# Fitting a helical minibinder to a PqqD family protein

A phenylalanine sits among valine, isoleucine and methionine side chains on the strands of our target, a PqqD family protein from Novosphingobium. The binder is a 90-residue, three-helix minibinder.

Target sequence: MTPPLTGPISKRHDSFVETAIDDETVMMSLQSGDFFSLRGSAAAIWELLDGTRDRAAICAQLALEHTAQPDDIARDVDAFLNDLVSAGLIAAG

Starting binder: SYEAFILLLIKLLYRLKNVDMAKFPEYREILEKMEAYKPIFIEIFKNEDEELFEEYADDFEEIREEAEEALEEIEEALEEEAEEEEEEEQ

The two are predicted to dock like this:
């Protein structure tokens, strides 16, 4: 599903390994061995992908935690979720 | 656990992949060695294969030590370069 995700979003835990290095979350694909690293707002979004929040709920939670404008939050969330879908790291359902 | 040890090796590989090997070419060998082990890291995780981990455990400890030494040496060299840049700006 390449378009926007619908429903609660969760991580595909069998598709990667994850570890923390300094202020980054680093993931390695178990399919390709490629690395993906997340810092700052990307890491914050990643932590909200626990199977209980859809896109709107993720944006709402970030708006409570940050002073960024809602439109900027939504843009960043959408771009990041698209990257994660393209890499096969998340699903909605 | 063996999973924690493999995650440590993956961390070291990530840090080595972020090194400018044109500047530090003497460390290409440890990077290449760790890259060669990466398919084995993946197989151990995907299959939960503790026996395969144990087969490589001594080799993994050796590359852990080599990679940590390399990164320490690189960090020291980068600190020295940063000090030189500060002196030039003064």
């Amino acid at each position: 599903m390449t378009p926007p995700l619908t429903g609660p979003i969760s991580k595909r835990h069998d598709s990667f390994v994850e570890t923390a290095i300094d202020d980054e979350t680093v993931m390695m694909s178990l399919q390709s061995g490629d690395f993906f690293s997340l810092r700052g707002s990307a890491a914050a979004i990643w932590e909200l992908l626990d199977g209980t929040r859809d896109r709107a709920a993720i944006c709402a939670q970030l708006a409570l935690e940050h002073t960024a404008q809602p439109d900027d939050i939504a843009r960043d969330v959408d771009a990041f979720l698209n990257d994660l879908v393209s890499a096969g790291l998340i699903a909605a359902g | 656990s063996y999973e924690a040890f493999i995650l440590l090796l993956i961390k070291l590989l990530y840090r080595l992949k972020n090194v400018d090997m044109a500047k530090f070419p003497e460390y290409r060998e440890i990077l290449e060695k760790m890259e060669a082990y990466k398919p084995i890291f993946i197989e151990i995780f995907k299959n939960e294969d503790e026996e395969l981990f144990e087969e490589y455990a001594d080799d993994f400890e050796e590359i852990r030590e080599e990679a940590e030494e390399a990164l320490e040496e690189i960090e020291e060299a980068l600190e020295e370069e940063a000090e030189e840049e500060e002196e030039e700006e003064q």

All structures and binding effects here are computed estimates that no experiment has checked. Each variant is compared with the baseline, the best design so far, and changes always refer to the binder.

## L13→F + Y14→F + K17→R + K38→R

What do four conservative changes across helices 1 and 2 do?

Prediction: They are tolerated, and the baseline stays. Binder F13 and R17 still meet target F35. Binder F14 loses the tyrosine's hydrogen bond to target E24 and its contact with I21, but keeps V26 and F35 and adds S37. Binder R38 still hydrogen-bonds to the backbone of target G33 but leaves M28. The hydroxyl at 14 seems dispensable in this combination.

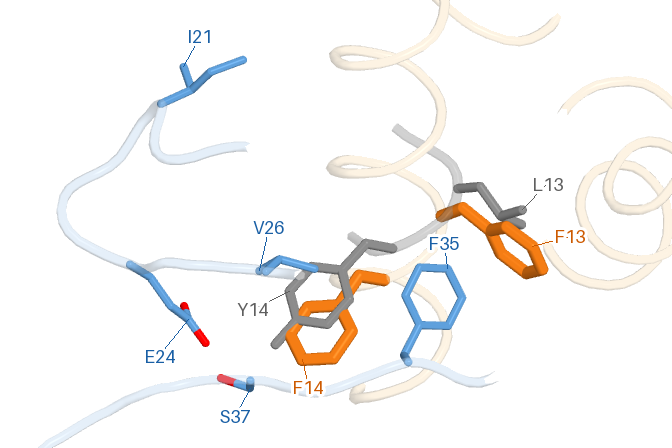
Y14→F and L13→F near target E24, V26 and F35, with old side chains gray, new ones orange and target residues blue. Each close-up shows one of several predicted models, with close polar atoms joined by dashes; a bond that most other predictions lack is treated as absent in the text.

## L7→R + I10→H + I42→N + F45→V

How do three polar side chains and a smaller hydrophobic one fare?

Prediction: The variant binds far worse and cannot be placed reliably. The original residues covered target V17, M28, L30 and F35, so stripping away nonpolar surface is the likely cost.

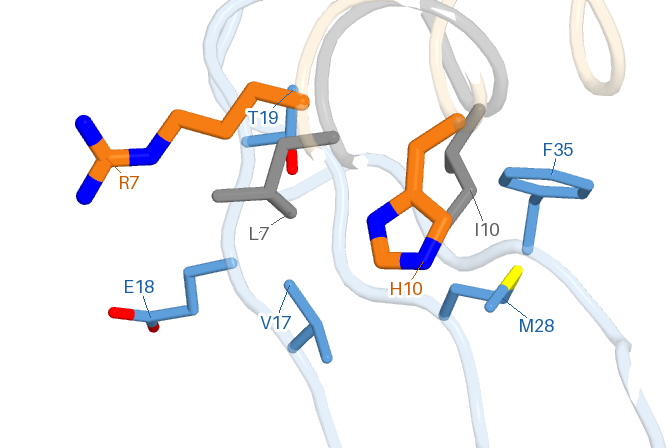
I10→H and L7→R near target V17, M28 and F35.

## I10→A + K11→E + I42→Q

What if both isoleucines change and a charge is reversed?

Prediction: The effect is strongly negative, and the binding mode is uncertain. Both isoleucines rested on target M28, which short alanine and polar glutamine probably cover poorly. Binder E11 also brings an acid near the target's acidic strand.

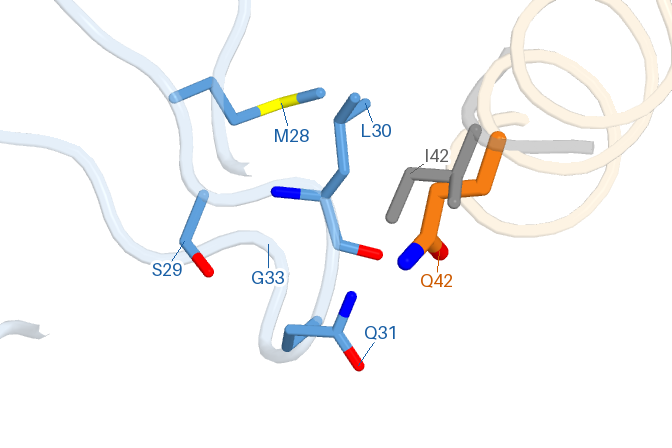
I42→Q near target M28 and L30, overlaid on the baseline's pose.

## K11→G + I63→L

What follows from removing a side chain in helix 1 and swapping isomers in helix 3?

Prediction: The design binds better and becomes the baseline. Binder K11 lay against target T19 and I21 and hydrogen-bonded to the A20 backbone. Glycine only grazes I21, but binder R15 now reaches that residue, perhaps given room by the lysine's removal. Position 63 has no lasting target contact, though it may share the credit.

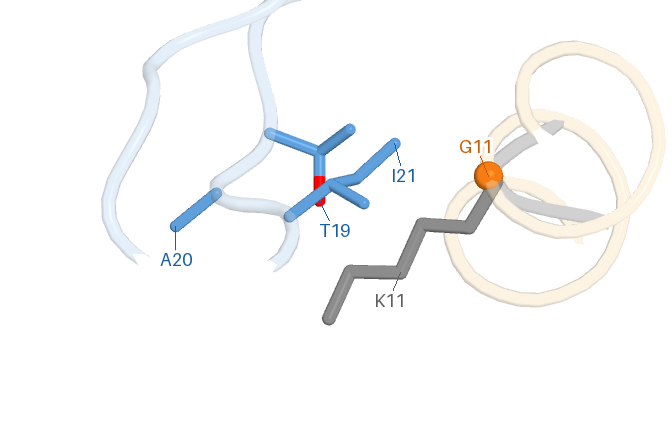
K11→G beside target T19, A20 and I21.

## K17→R + I42→L

How does the complex respond to two like-for-like swaps?

Prediction: It binds more weakly, so the baseline holds. Binder R17 keeps target F35, while binder L42 keeps target M28 and L30 and adds G33. These contacts do not explain the loss. K17→R appeared in a tolerated variant, which casts some suspicion on leucine's different branching.

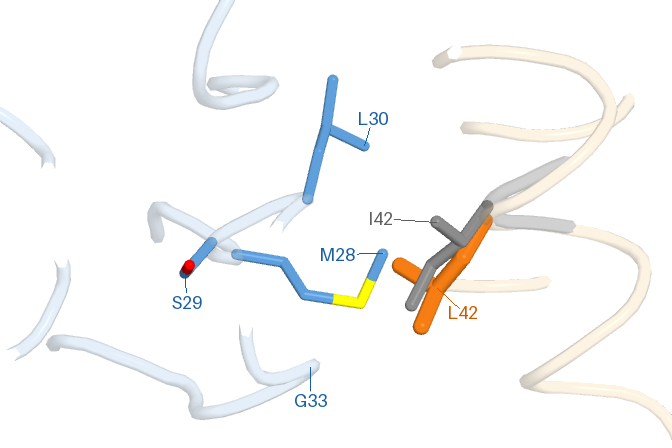
I42→L near target M28, L30 and G33.

## I10→V + Y14→K + R15→L + I42→T

What happens with three changes along helix 1 and a threonine in helix 2?

Prediction: The set is highly damaging, leaving no dependable model of the complex. Lysine probably cannot replace the binder Y14 ring across target I21, V26 and F35, and threonine offers target M28 and L30 less nonpolar surface.

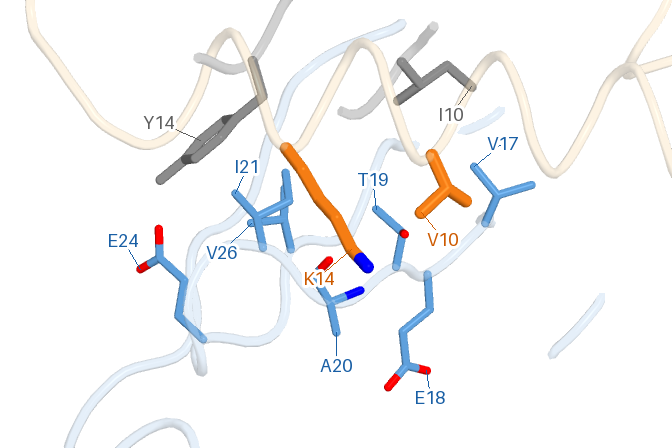
Y14→K and I10→V near target I21, E24 and V26, overlaid on the baseline's pose.

## I10→V + Y14→H + K17→F

What about valine alongside two new rings in helix 1?

Prediction: Binding is much weaker. Binder V10 keeps target M28 and F35, but binder H14 loses target I21, F35 and the E24 hydrogen bond, touching only V26 and S37. Binder F17 and L13 also leave target F35, while binder M34 and K38 reach it, suggesting a shifted interface.

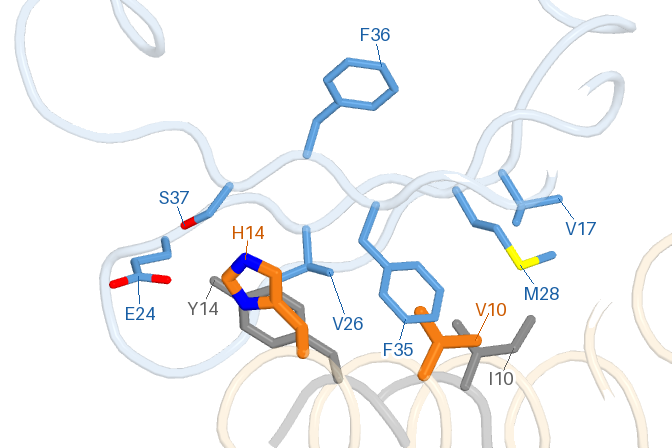
Y14→H and I10→V near target V26, M28, F35 and S37.

## K17→Y + I42→T + K46→S

What do three hydroxyl-bearing side chains bring?

Prediction: They greatly destabilize the complex, whose arrangement is left in doubt. Binder I42 and K46 both lay against target L30, with K46 also hydrogen-bonding to its backbone. Shorter replacements plausibly leave that loop uncovered, and tyrosine may fit poorly beside target F35.

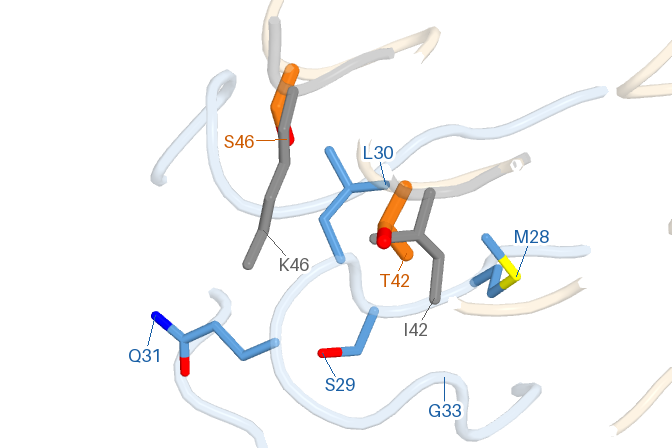
I42→T and K46→S near target M28 and L30.

## L7→F + Y14→M + R15→S + F45→Y

How does redistributing the aromatic rings play out?

Prediction: The variant binds far worse, with no trustworthy placement. Binder L7 and F45 both met target V17, where bulkier replacements may crowd. Binder M14 and S15 may also cover target I21 less well.

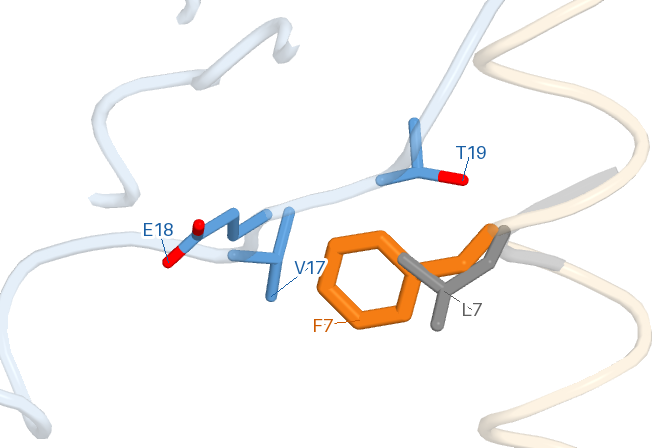
L7→F near target V17 and T19, overlaid on the baseline's pose.

## G11→D + Y14→H + F45→L

What results from adding an acid and shrinking two aromatic residues?

Prediction: The effect is negative. Binder D11 only brushes target T19 and I21, and binder L45 retains target V17 and L30. Binder H14 again loses target I21 and the E24 hydrogen bond, so its smaller, polar ring is a reasonable suspect.

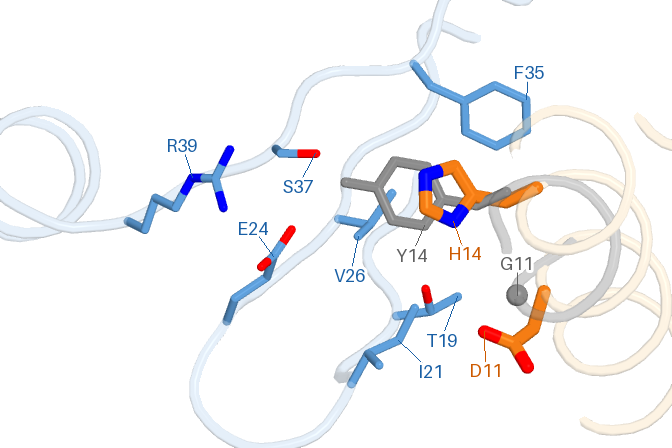
Y14→H and G11→D near target T19, I21, E24 and V26.

## I10→V + K17→M + D58→G

What if valine and methionine enter helix 1, and glycine helix 3?

Prediction: The variant binds more tightly and is carried forward. Binder V10 still meets target M28 and F35, so valine's earlier setbacks may reflect the accompanying changes. Binder M17 offers target F35 a flexible chain without lysine's charge, which may suit the ring. Binder I42 loses target M28, and G58 makes no steady contact. No single change can claim the gain.

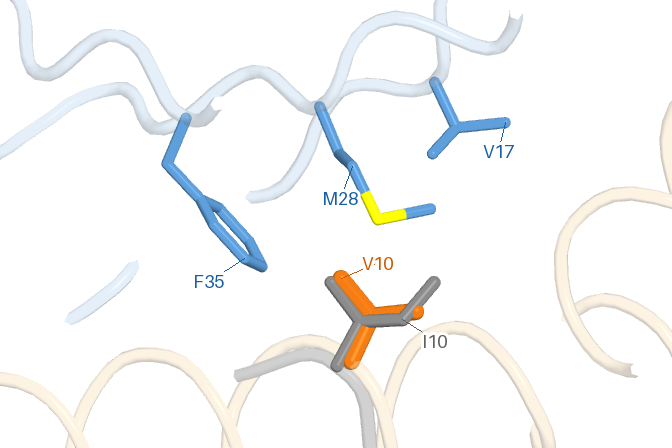
I10→V near target V17, M28 and F35.

## L7→N + Y14→N + I42→L + K46→Y

How do two asparagines in helix 1 combine with leucine and tyrosine in helix 2?

Prediction: They are very damaging, and no reliable complex emerges. Small, polar asparagines probably replace neither binder L7 on target V17 nor the Y14 ring, which in this baseline hydrogen-bonds to target S37 as well as E24.

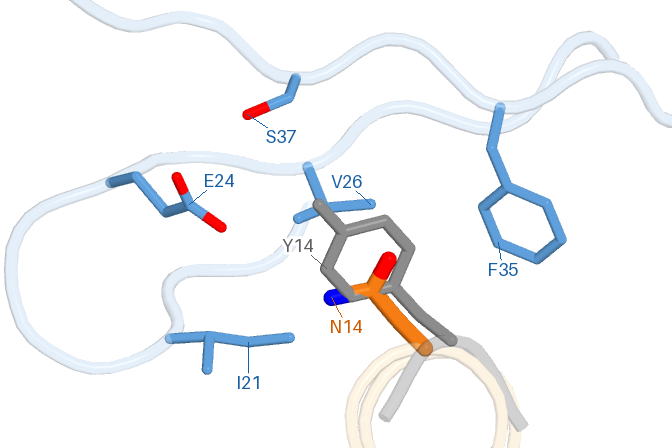
Y14→N near target I21, E24, V26, F35 and S37.

## L7→K + M17→E + I42→Y + K46→Y

What comes of two charges and two tyrosines?

Prediction: The design binds much more weakly. Binder K7, E17 and Y42 still touch target V17, F35 and L30 respectively, while binder Y46 only skims target D14 and L30. Charges against nonpolar partners are probably costly even when contact survives.

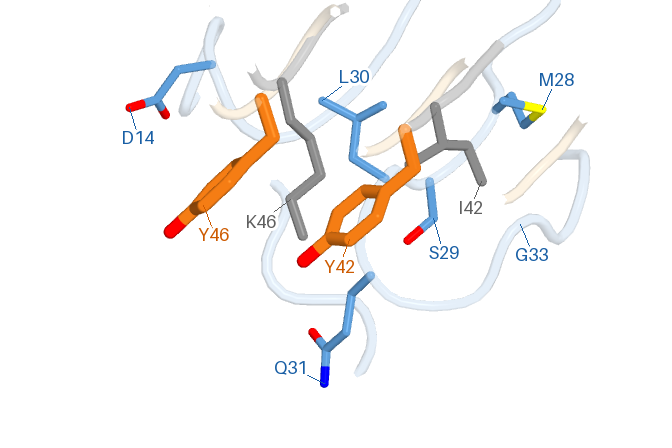
I42→Y and K46→Y near target D14, M28 and L30.

## I6→L + N18→R + E32→D + E81→A

What can four changes scattered over all three helices do?

Prediction: They stabilize the complex, giving a new baseline. None of the old residues touched the target steadily. Binder R18 now forms a salt bridge with target E24, although it also sits near the like-charged target R39. That bridge is the likeliest source of the gain, but the other changes may contribute indirectly.

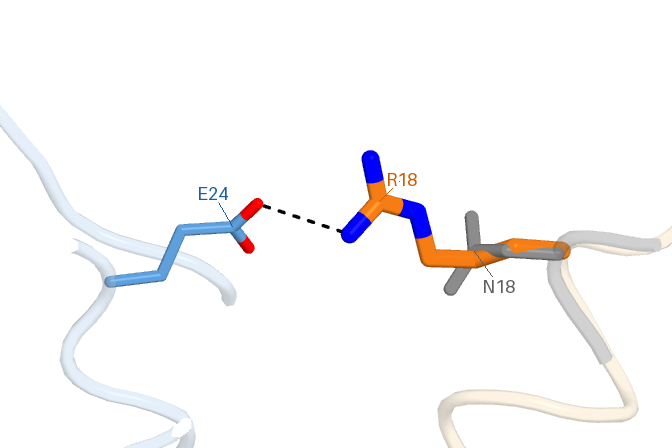
N18→R beside target E24.

## V10→E + G11→R + I42→L + F45→V

How do neighboring opposite charges fare with two hydrophobic swaps?

Prediction: The effect is severely negative, and the binder's position is unresolved. Binder E10 would put a charge against target M28 and F35, R11 refills the space glycine opened, and V45 may be too short to span target V17 and L30.

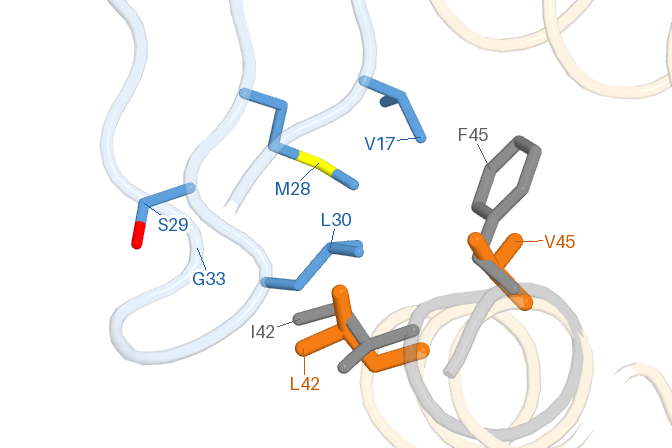
I42→L and F45→V near target V17 and L30, overlaid on the baseline's pose.

## L7→R + L13→I + I42→Y

What happens when two leucines and an isoleucine are replaced?

Prediction: The variant binds far worse. Binder R7 keeps target V17 and adds a hydrogen bond to the E18 backbone, while binder I13 keeps target F35. Binder Y42 meets target L30, but binder K46 loses it. The new bond apparently cannot offset a charge beside target V17 or added bulk at the loop.

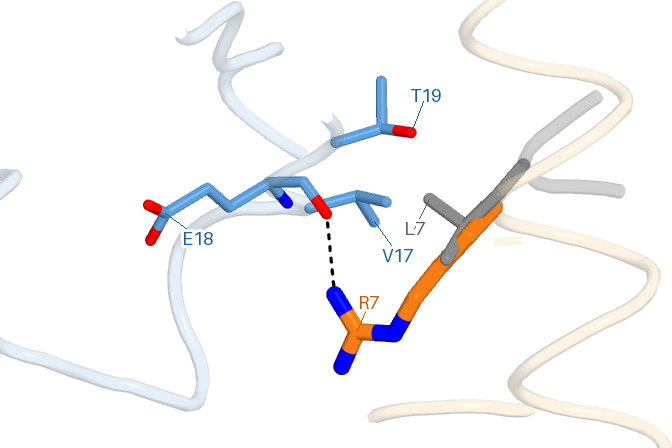
L7→R near target V17, E18 and T19.

## V10→A + I42→Q

What is the effect of alanine in helix 1 with glutamine in helix 2?

Prediction: The pair sharply destabilizes the complex, and its geometry is uncertain. Binder V10 covered target M28 and F35, and binder I42 covered target L30. These replacements also featured together in an earlier loss, suggesting that at least one position needs more nonpolar surface.

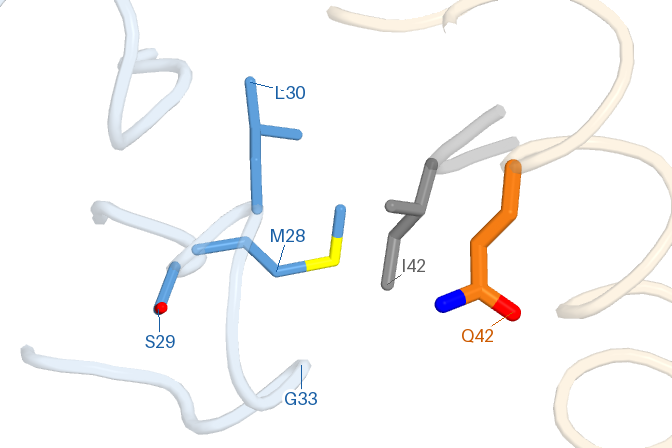
I42→Q near target M28 and L30, overlaid on the baseline's pose.

## The resulting design

The best design carries I6→L + I10→V + K11→G + K17→M + N18→R + E32→D + D58→G + I63→L + E81→A. It is predicted to bind far better than the start, with a confidently modeled interface.

Final binder: SYEAFLLLLVGLLYRLMRVDMAKFPEYREILDKMEAYKPIFIEIFKNEDEELFEEYAGDFEELREEAEEALEEIEEALEEAAEEEEEEEQ

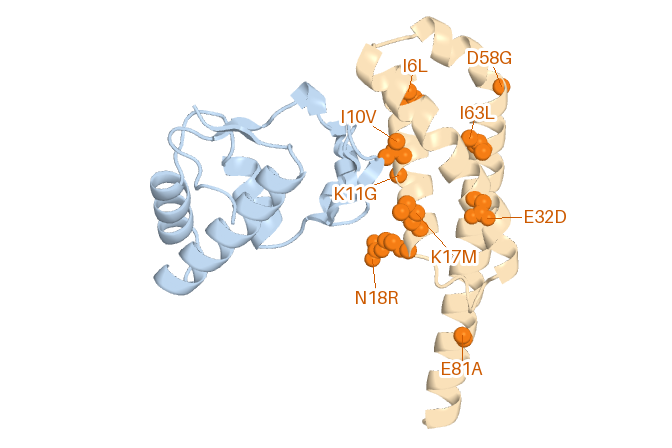
The whole final complex, with the target pale blue, the binder pale orange and side chains that differ from the start as orange spheres.

## What this target wants

The predictions favor nonpolar cover for the target's strands and L30 loop. Binder L7 and F45 meet target V17; binder V10, L13 and M17 surround target F35, with V10 also on M28; and binder I42 and F45 rest on target L30. Binder position 14 seems to need a large ring, tyrosine or perhaps phenylalanine, over target V26 and F35. Glycine at binder position 11 is favored, with R15 reaching target I21.

Around this patch, the favored design uses long basic side chains: binder R18 pairs with target E24, and binder K38 and K46 hydrogen-bond to the backbones of target G33 and L30.

The predictions argue against polar or charged residues at binder positions 7 and 10, alanine at 10, and smaller or non-aromatic residues at 14. Every variant replacing binder L7, I42 or F45 is predicted to bind worse, though those changes never came alone.